Substitutions in a minibinder against a DUF2750 domain protein

A surface that mixes carboxylates with leucines and aromatic rings poses a chemical problem: a binder must cover the nonpolar groups without stranding charges away from water. The target here, a DUF2750 domain-containing protein from a Porticoccaceae bacterium, presented such a site to an 83-residue helical minibinder.

Target sequence: MVPSEFIERILDQGYLWGLADSEMQHALVESLKYNETYVMPFWSKESGLAKICTDDWQDYKPVKITFDSFLDDWLVGMHNDLLLIGLDWDTDLSGEEYEPLDILEYIEGYMNGVSVE

Starting binder: MSEEDLTPEEREERRREFERRQIKKNAVLSRIKGLMAKYAKTEAQKARVVNSFLSLLRSGDYSDELLDELTDRKIERWKKKLG

Predicted structure:
């Protein structure tokens, strides 16, 4: 899964999706790369997310997040919480892990006509 | 927020502050591994535990001794909740 497709979609539509419980605490998954580190996944599409919200995750639901709040609040907040971010993960909650500020820099570069991997 | 507006001294201070926060968070998360291994039956329960401790860390800049005490209290509450 490539971040450019994710970025293009959320920029075009103006929002993205997370998974949160009734207390609005978002899903976290233990990092495969680093000890004592957690990853918060987000998605560009709502389709398929209901499959995740079953069994162990049944108390979670897709929640819409505006692109502006993702850019201005979420990425910086996650950096401050020492979290990694997942983008368009599979329905088994697996995928690539990124630093939130690297994603922020990528988005800002993309919006200025510069692509950064 | 742009890093280029900071003096070299300010950049170094920010780096040191971030490192201190990282050390505290890693110590807390290391301490809750046993709690989660013994009592959390699902990844979702682990996520709730982690979110709870991230909230604790966000609520204040506690001394190491106070943070240890608050962490111990929250671990005991989670043991009851998950057990």
């Amino acid at each position: 899964m490539v971040p450019s497709e994710f970025i293009e979609r959320i920029l075009d539509q103006g929002y993205l999706w997370g998974l949160a419980d009734s207390e609005m605490q978002h899903a976290l998954v233990e990092s495969l790369k680093y000890n004592e580190t957690y990853v918060m996944p987000f998605w560009s599409k709502e389709s398929g997310l209901a499959k995740i919200c079953t069994d162990d995750w049944q108390d979670y639901k897709p929640v819409k997040i505006t692109f502006d709040s993702f850019l201005d609040d979420w990425l910086v907040g996650m950096h401050n919480d020492l979290l990694l971010i997942g983008l368009d993960w599979d329905t088994d909650l697996s995928g690539e892990e990124y630093e939130p500020l690297d994603i922020l820099e990528y988005i800002e570069g993309y919006m200025n006509g510069v692509s950064v991997e | 927020m742009s890093e280029e507006d900071l003096t070299p001294e300010e950049r170094e201070e920010r780096r040191r502050e971030f490192e201190r926060r990282q050390i505290k968070k890693n110590a807390v998360l290391s301490r809750i591994k046993g709690l989660m291994a013994k009592y959390a039956k699902t990844e979702a329960q682990k996520a709730r535990v982690v979110n709870s401790f991230l909230s604790l860390l966000r609520s204040g800049d506690y001394s190491d001794e106070l943070l240890d005490e608050l962490t111990d209290r929250k671990i005991e509450r989670w043991k009851k909740k998950l057990g």

All structures and binding effects came from computation, not measurement. Each variant was made from, and compared with, the best design so far, called the template. Substituted residues always belong to the binder, and their contact partners to the target.

1. The first variant changed arginine 21 to histidine, glutamate 43 to glutamine and alanine 44 to serine. Arg21 had grazed target Asn80 and Leu82, while the other two rested on Trp57. Evaluated for predicted binding, the set was strongly unfavorable. His21 made no lasting contact, although Gln43 and Ser44 gained hydrogen bonds to target Asp56. Those bonds may not have repaid the cost of taking polar groups out of water.

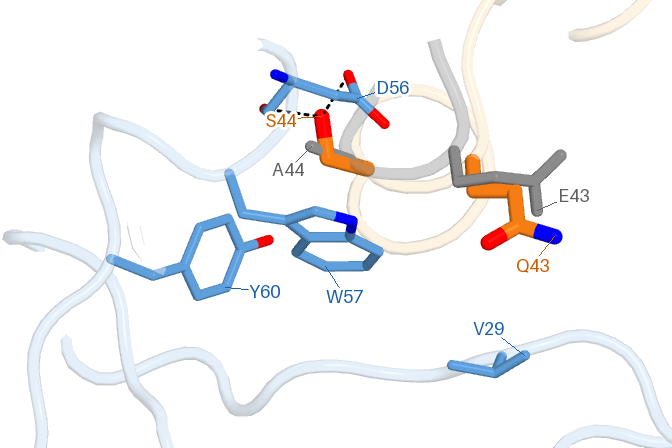
Alanine 44 to serine and glutamate 43 to glutamine near target Asp56 and Trp57, with old side chains gray, new ones orange and target residues blue. Each close-up shows one of several predicted models, with close polar atoms joined by dashes; the text goes by what most predictions agree on, which may be fewer bonds.

2. Glutamine 22 to isoleucine and alanine 44 to tryptophan altered residues lying against target Leu82 and Trp57, respectively. The pair appeared highly detrimental to modelled binding. The binder could not be placed reliably, perhaps because an indole would not fit where a methyl had sat.

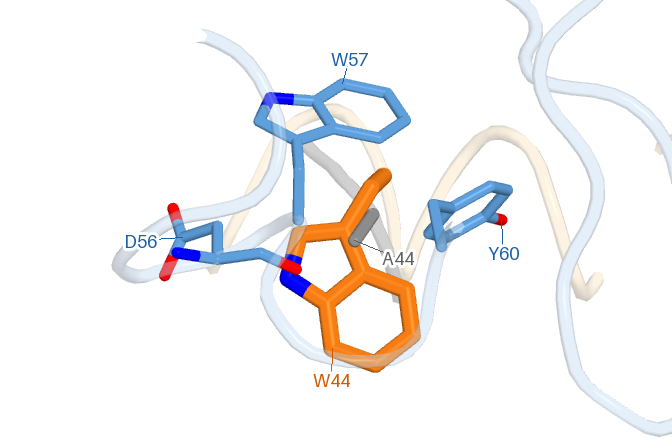
Alanine 44 to tryptophan beside target Asp56, Trp57 and Tyr60.

3. Leucine 29 to histidine and lysine 33 to glutamate, both beside target Glu36, accompanied asparagine 51 to tyrosine. Asn51 had touched target Gln25 and Leu28 and hydrogen-bonded to the His26 backbone. Predicted binding was much lower. No dependable complex emerged; charge repulsion and loss of the backbone bond were both plausible causes.

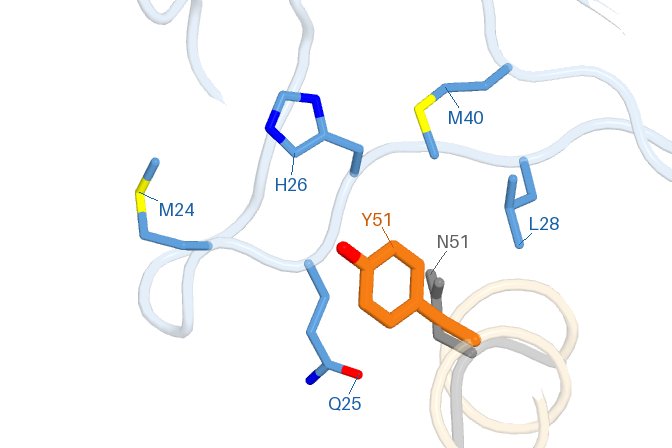
Asparagine 51 to tyrosine near target Gln25, His26 and Leu28.

4. This variant combined arginine 48 to lysine, valine 50 to alanine and leucine 54 to phenylalanine. Arg48 had formed salt bridges with target Asp21 and Asp59, Val50 had touched Leu28 and Tyr38, and Leu54 had met Leu83. The change hurt computed binding badly. Lys48 kept both bridges, Ala50 retained only Tyr38, and Phe54 spread across Leu28, Tyr38 and Leu83. The ring may have wedged the surfaces out of alignment.

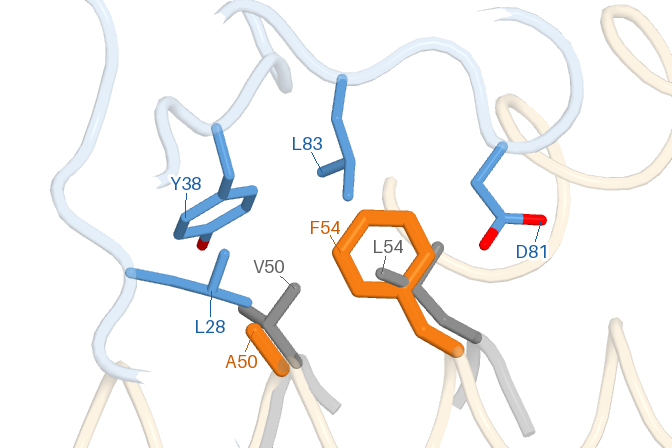
Leucine 54 to phenylalanine and valine 50 to alanine near target Leu28, Tyr38 and Leu83.

5. Leucine 29 to glycine, near target Glu36, joined alanine 47 to methionine and valine 50 to phenylalanine. Ala47 had sat against target Leu28 and Trp57, and Val50 against Leu28 and Tyr38. The computed verdict on binding was strongly unfavorable. No trustworthy arrangement was found. Added bulk probably crowded this patch, and glycine may have weakened the first helix.

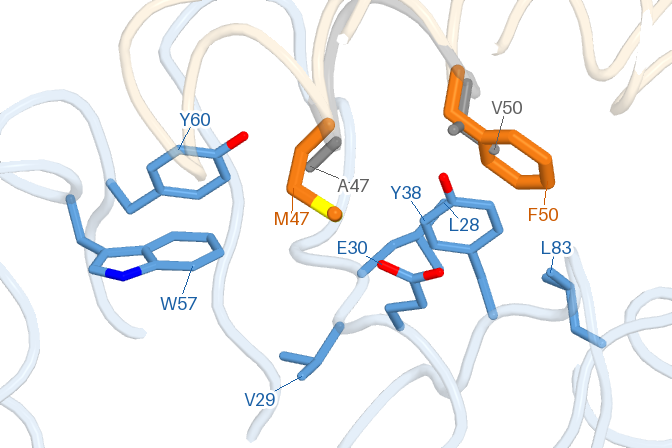
Alanine 47 to methionine and valine 50 to phenylalanine near target Leu28, Tyr38 and Trp57.

6. Arginine 48 to lysine and valine 50 to alanine returned as a pair, the first facing target Asp21 and Asp59, the second Leu28 and Tyr38. They appeared beneficial to predicted binding, and this variant became the template. Lys48 held both bridges and Ala50 touched Tyr38. Binder Arg21 gained a hydrogen bond to the target's Asn80 backbone, and binder Lys25 bonded to Thr37 and the Glu36 backbone, suggesting a better-seated first helix. Variant 4 differed only by Phe54, which identified that ring as its liability.

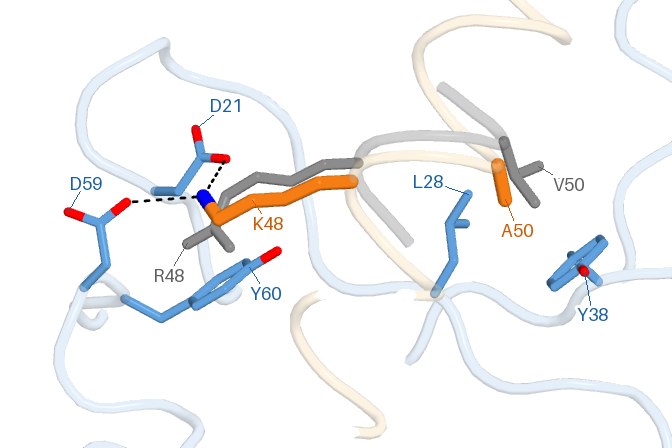
Arginine 48 to lysine and valine 50 to alanine near target Asp21, Tyr38 and Asp59.

7. Methionine 36 to glutamate and leucine 54 to isoleucine altered light contacts, Met36's with target Tyr38 and Leu54's with Leu28, Asp81 and Leu83. Expected binding was far lower. Glu36 of the binder hydrogen-bonded to Tyr38 but approached target Glu30, and Ile54 lay against Asp81. Repulsion or a poorly fitting branched side chain could have been responsible.

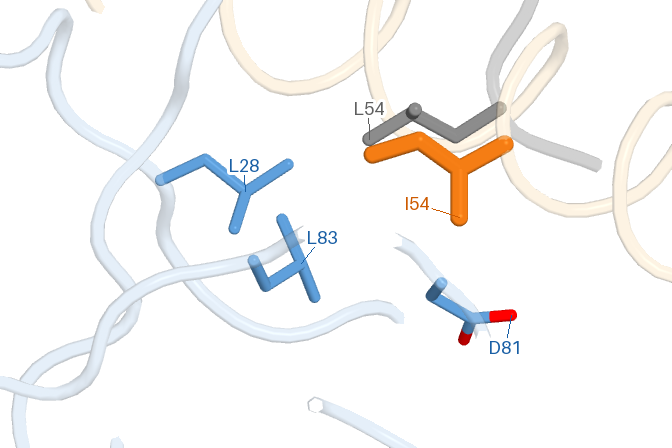
Leucine 54 to isoleucine among target Leu28, Asp81 and Leu83.

8. Glutamine 22 to arginine, serine 30 to lysine and leucine 35 to methionine came together. Gln22 had touched target Leu82, Ser30 had brushed Glu36, and Leu35 had no regular partner. The change was about neutral for predicted binding and was not kept. Arg22 stayed on Leu82, Lys30 leaned on Glu36, and Met35 remained free of the target. Losing binder Lys25's bond to Thr37 may have offset any gain.

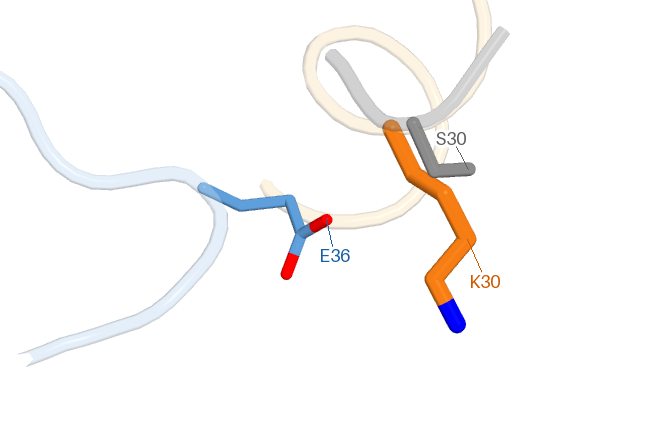
Serine 30 to lysine beside target Glu36.

9. Glutamate 43 to aspartate and alanine 44 to valine, both on target Trp57, accompanied asparagine 51 to serine, at the bond to the target's His26 backbone. Assessed for modelled binding, the combination was very unfavorable. The binder's position became uncertain. Valine may have crowded Trp57, while serine may have been too short to reach His26.

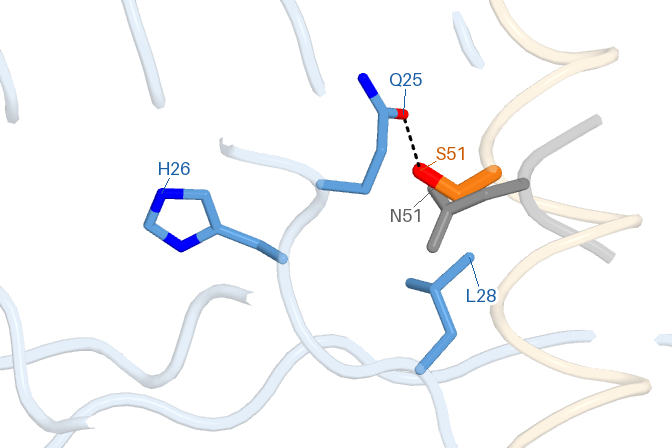
Asparagine 51 to serine near target Gln25, His26 and Leu28.

10. Arginine 21 to glutamate, glutamine 22 to leucine and glutamate 43 to methionine replaced contacts with target Asn80, Leu82 and Trp57, respectively. They appeared detrimental to computed binding. The binder shifted, putting Glu21 on Leu82, Leu22 on Tyr34 and Leu82, and Met43 on Val29 and Trp57. New salt bridges formed elsewhere, but apparently did not compensate for the hydrogen bonds lost from binder positions 21 and 25.

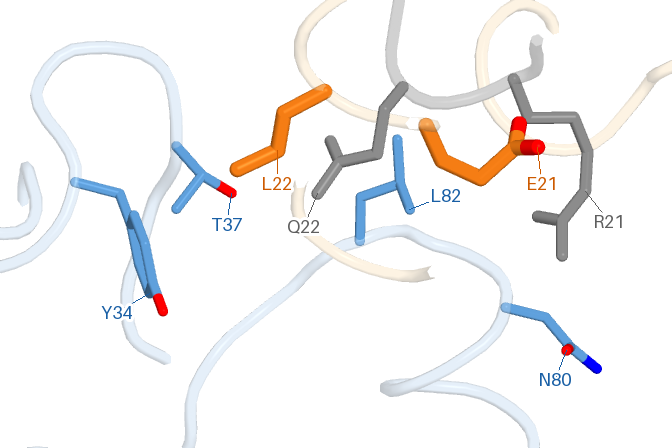
Glutamine 22 to leucine and arginine 21 to glutamate near target Tyr34, Asn80 and Leu82.

11. Asparagine 26 to alanine, leucine 29 to methionine and serine 30 to aspartate all altered neighbors of target Glu36; Leu29 had also touched Tyr38. Predicted binding fell sharply. Ala26 lost contact, Met29 kept only Tyr38, and Asp30 brought a negative charge close to Glu36. Trading packing for repulsion was the likely cost.

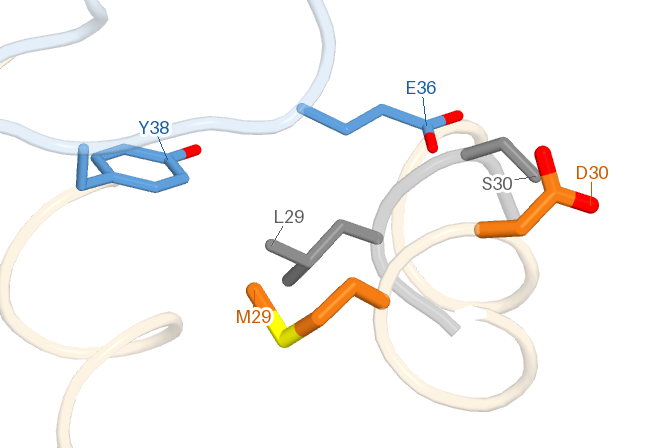
Leucine 29 to methionine and serine 30 to aspartate beside target Glu36 and Tyr38.

12. This variant took leucine 29 to lysine, lysine 33 to arginine and lysine 48 to glutamine. Leu29 had covered target Glu36 and Tyr38, Lys33 had paired with Glu36, and Lys48 with Asp21 and Asp59. The change severely hurt modelled binding. With no reliable structure to inspect, the lost charge at 48 and lost nonpolar cover at 29 remained only suspects.

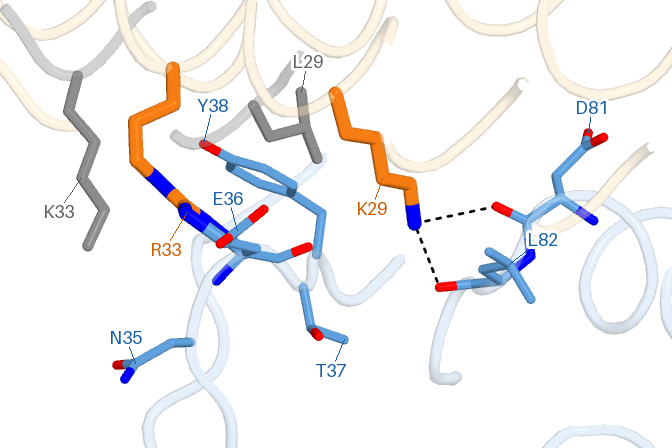
Leucine 29 to lysine and lysine 33 to arginine near target Glu36 and Tyr38.

13. Asparagine 26 to serine, against target Glu36, was paired with lysine 48 to arginine, facing Asp21 and Asp59. The call on predicted binding was strongly unfavorable. No convincing placement resulted. Arginine had bridged both aspartates in the starting design, so the cause may have been Ser26, or a poorer fit for arginine alongside binder Ala50.

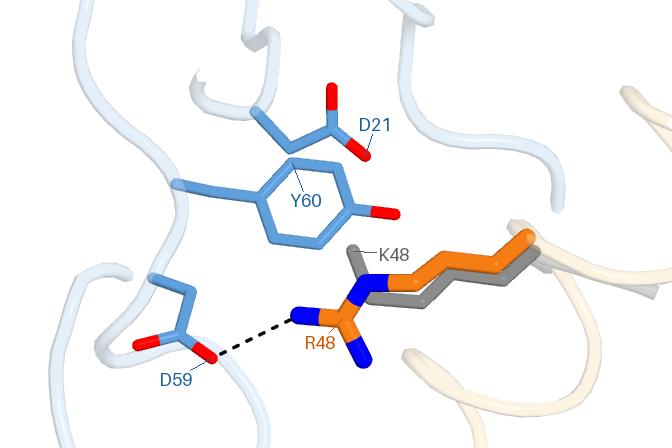
Lysine 48 to arginine near target Asp21, Asp59 and Tyr60.

14. Serine 30 to arginine, glutamate 43 to alanine and leucine 54 to threonine were combined. Ser30 had skimmed target Glu36, Glu43 had lain on Trp57, and Leu54 had brushed Leu28, Asp81 and Leu83. The set appeared very detrimental to expected binding. The complex was poorly defined, possibly because the shorter side chains at 43 and 54 left nonpolar surface uncovered.

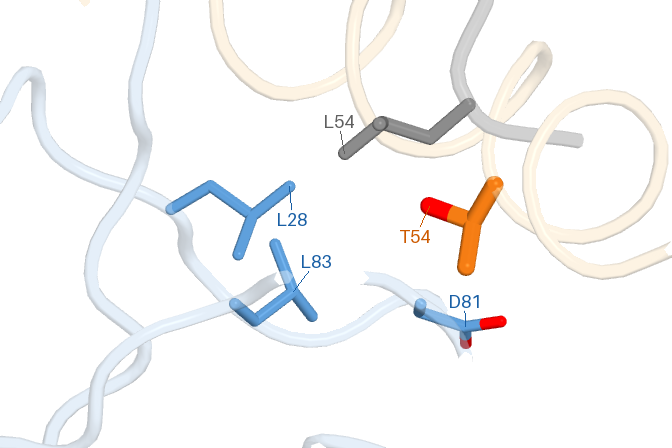
Leucine 54 to threonine among target Leu28, Asp81 and Leu83.

15. Glutamine 22 to arginine and serine 30 to lysine reappeared, now with leucine 29 to phenylalanine. Gln22 had met target Leu82, Ser30 had grazed Glu36, and Leu29 had covered Glu36 and Tyr38. Predicted binding was higher, and all three entered the template. The contact partners were unchanged. Comparison with variant 8 suggested that Phe29 helped, perhaps by offering Tyr38 a broader face, although those variants also differed at position 35.

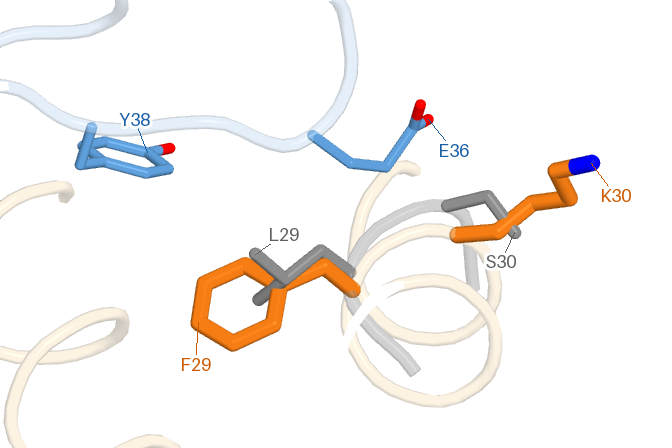
Leucine 29 to phenylalanine and serine 30 to lysine beside target Glu36 and Tyr38.

16. Glutamate 3 to aspartate in a loop, leucine 35 to methionine in the first helix and lysine 74 to glutamate in the third involved no persistent target contacts. The change helped computed binding and was carried forward. The new residues made no steady contacts either, so the interface did not explain the gain.

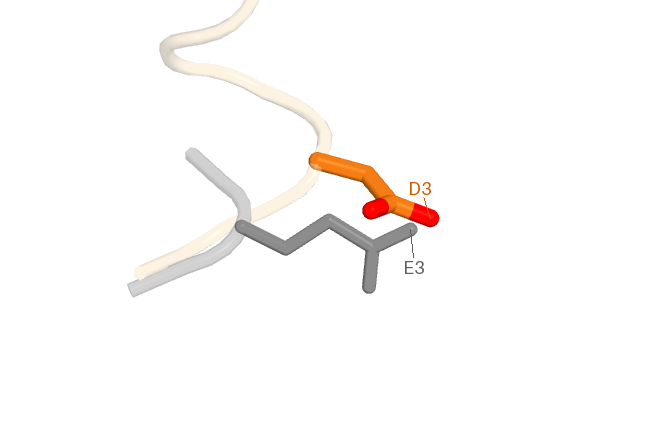
Glutamate 3 to aspartate, with no target residue near enough to draw.

17. Phenylalanine 29 to tyrosine, on target Glu36 and Tyr38, accompanied asparagine 51 to glycine, at the contact with Gln25, His26 and Leu28. Evaluated for predicted binding, the pair was unfavorable. Tyr29 kept both partners, whereas Gly51 lost the His26 hydrogen bond and most of its packing, making it the likelier cause.

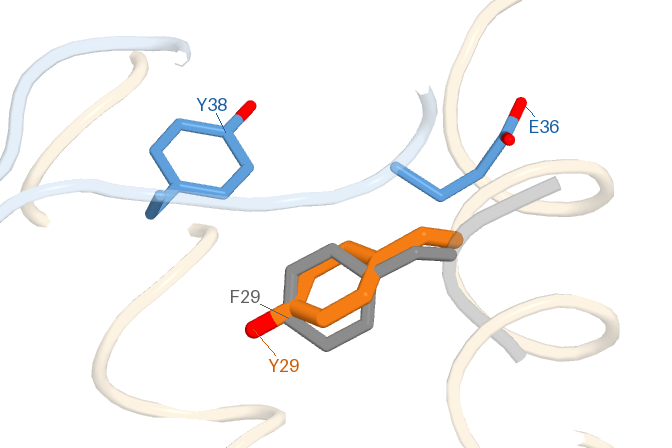
Phenylalanine 29 to tyrosine beside target Glu36 and Tyr38.

The best design was variant 16, predicted to be far better than the start. It carried Asp3, Arg22, Phe29, Lys30, Met35, Lys48, Ala50 and Glu74.

Final binder: MSDEDLTPEEREERRREFERRRIKKNAVFKRIKGMMAKYAKTEAQKAKVANSFLSLLRSGDYSDELLDELTDREIERWKKKLG

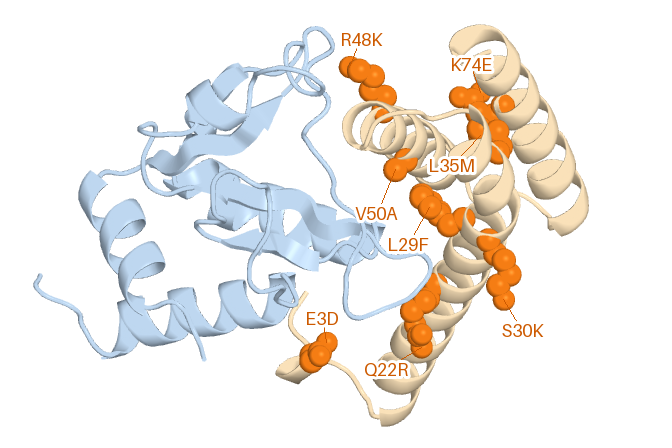
The final complex, with the target pale blue, the binder pale orange and side chains that differ from the start as orange spheres.

On the binder's first helix, the predictions favored Phe18 and Arg22 against target Leu82, hydrogen-bond donors at 21 and 25, and an aromatic ring at 29 against target Tyr38. Binder Asn26, Lys30 and Lys33 surrounded target Glu36 with polar and positive groups. On the second helix, they favored alanines at 44, 47 and 50 over target Trp57, Leu28 and Tyr38, asparagine at 51 for the His26 backbone, and leucine at 54 beside Leu83. Positive charges at binder 48 and 58 met target Asp21 and Asp81.

The predictions disfavored phenylalanine at 54 most clearly. Less certainly, because substitutions came in groups, they argued against bulk at the alanine positions, shortening binder Asn26 or Asn51, and placing new acids near target Glu30 or Glu36.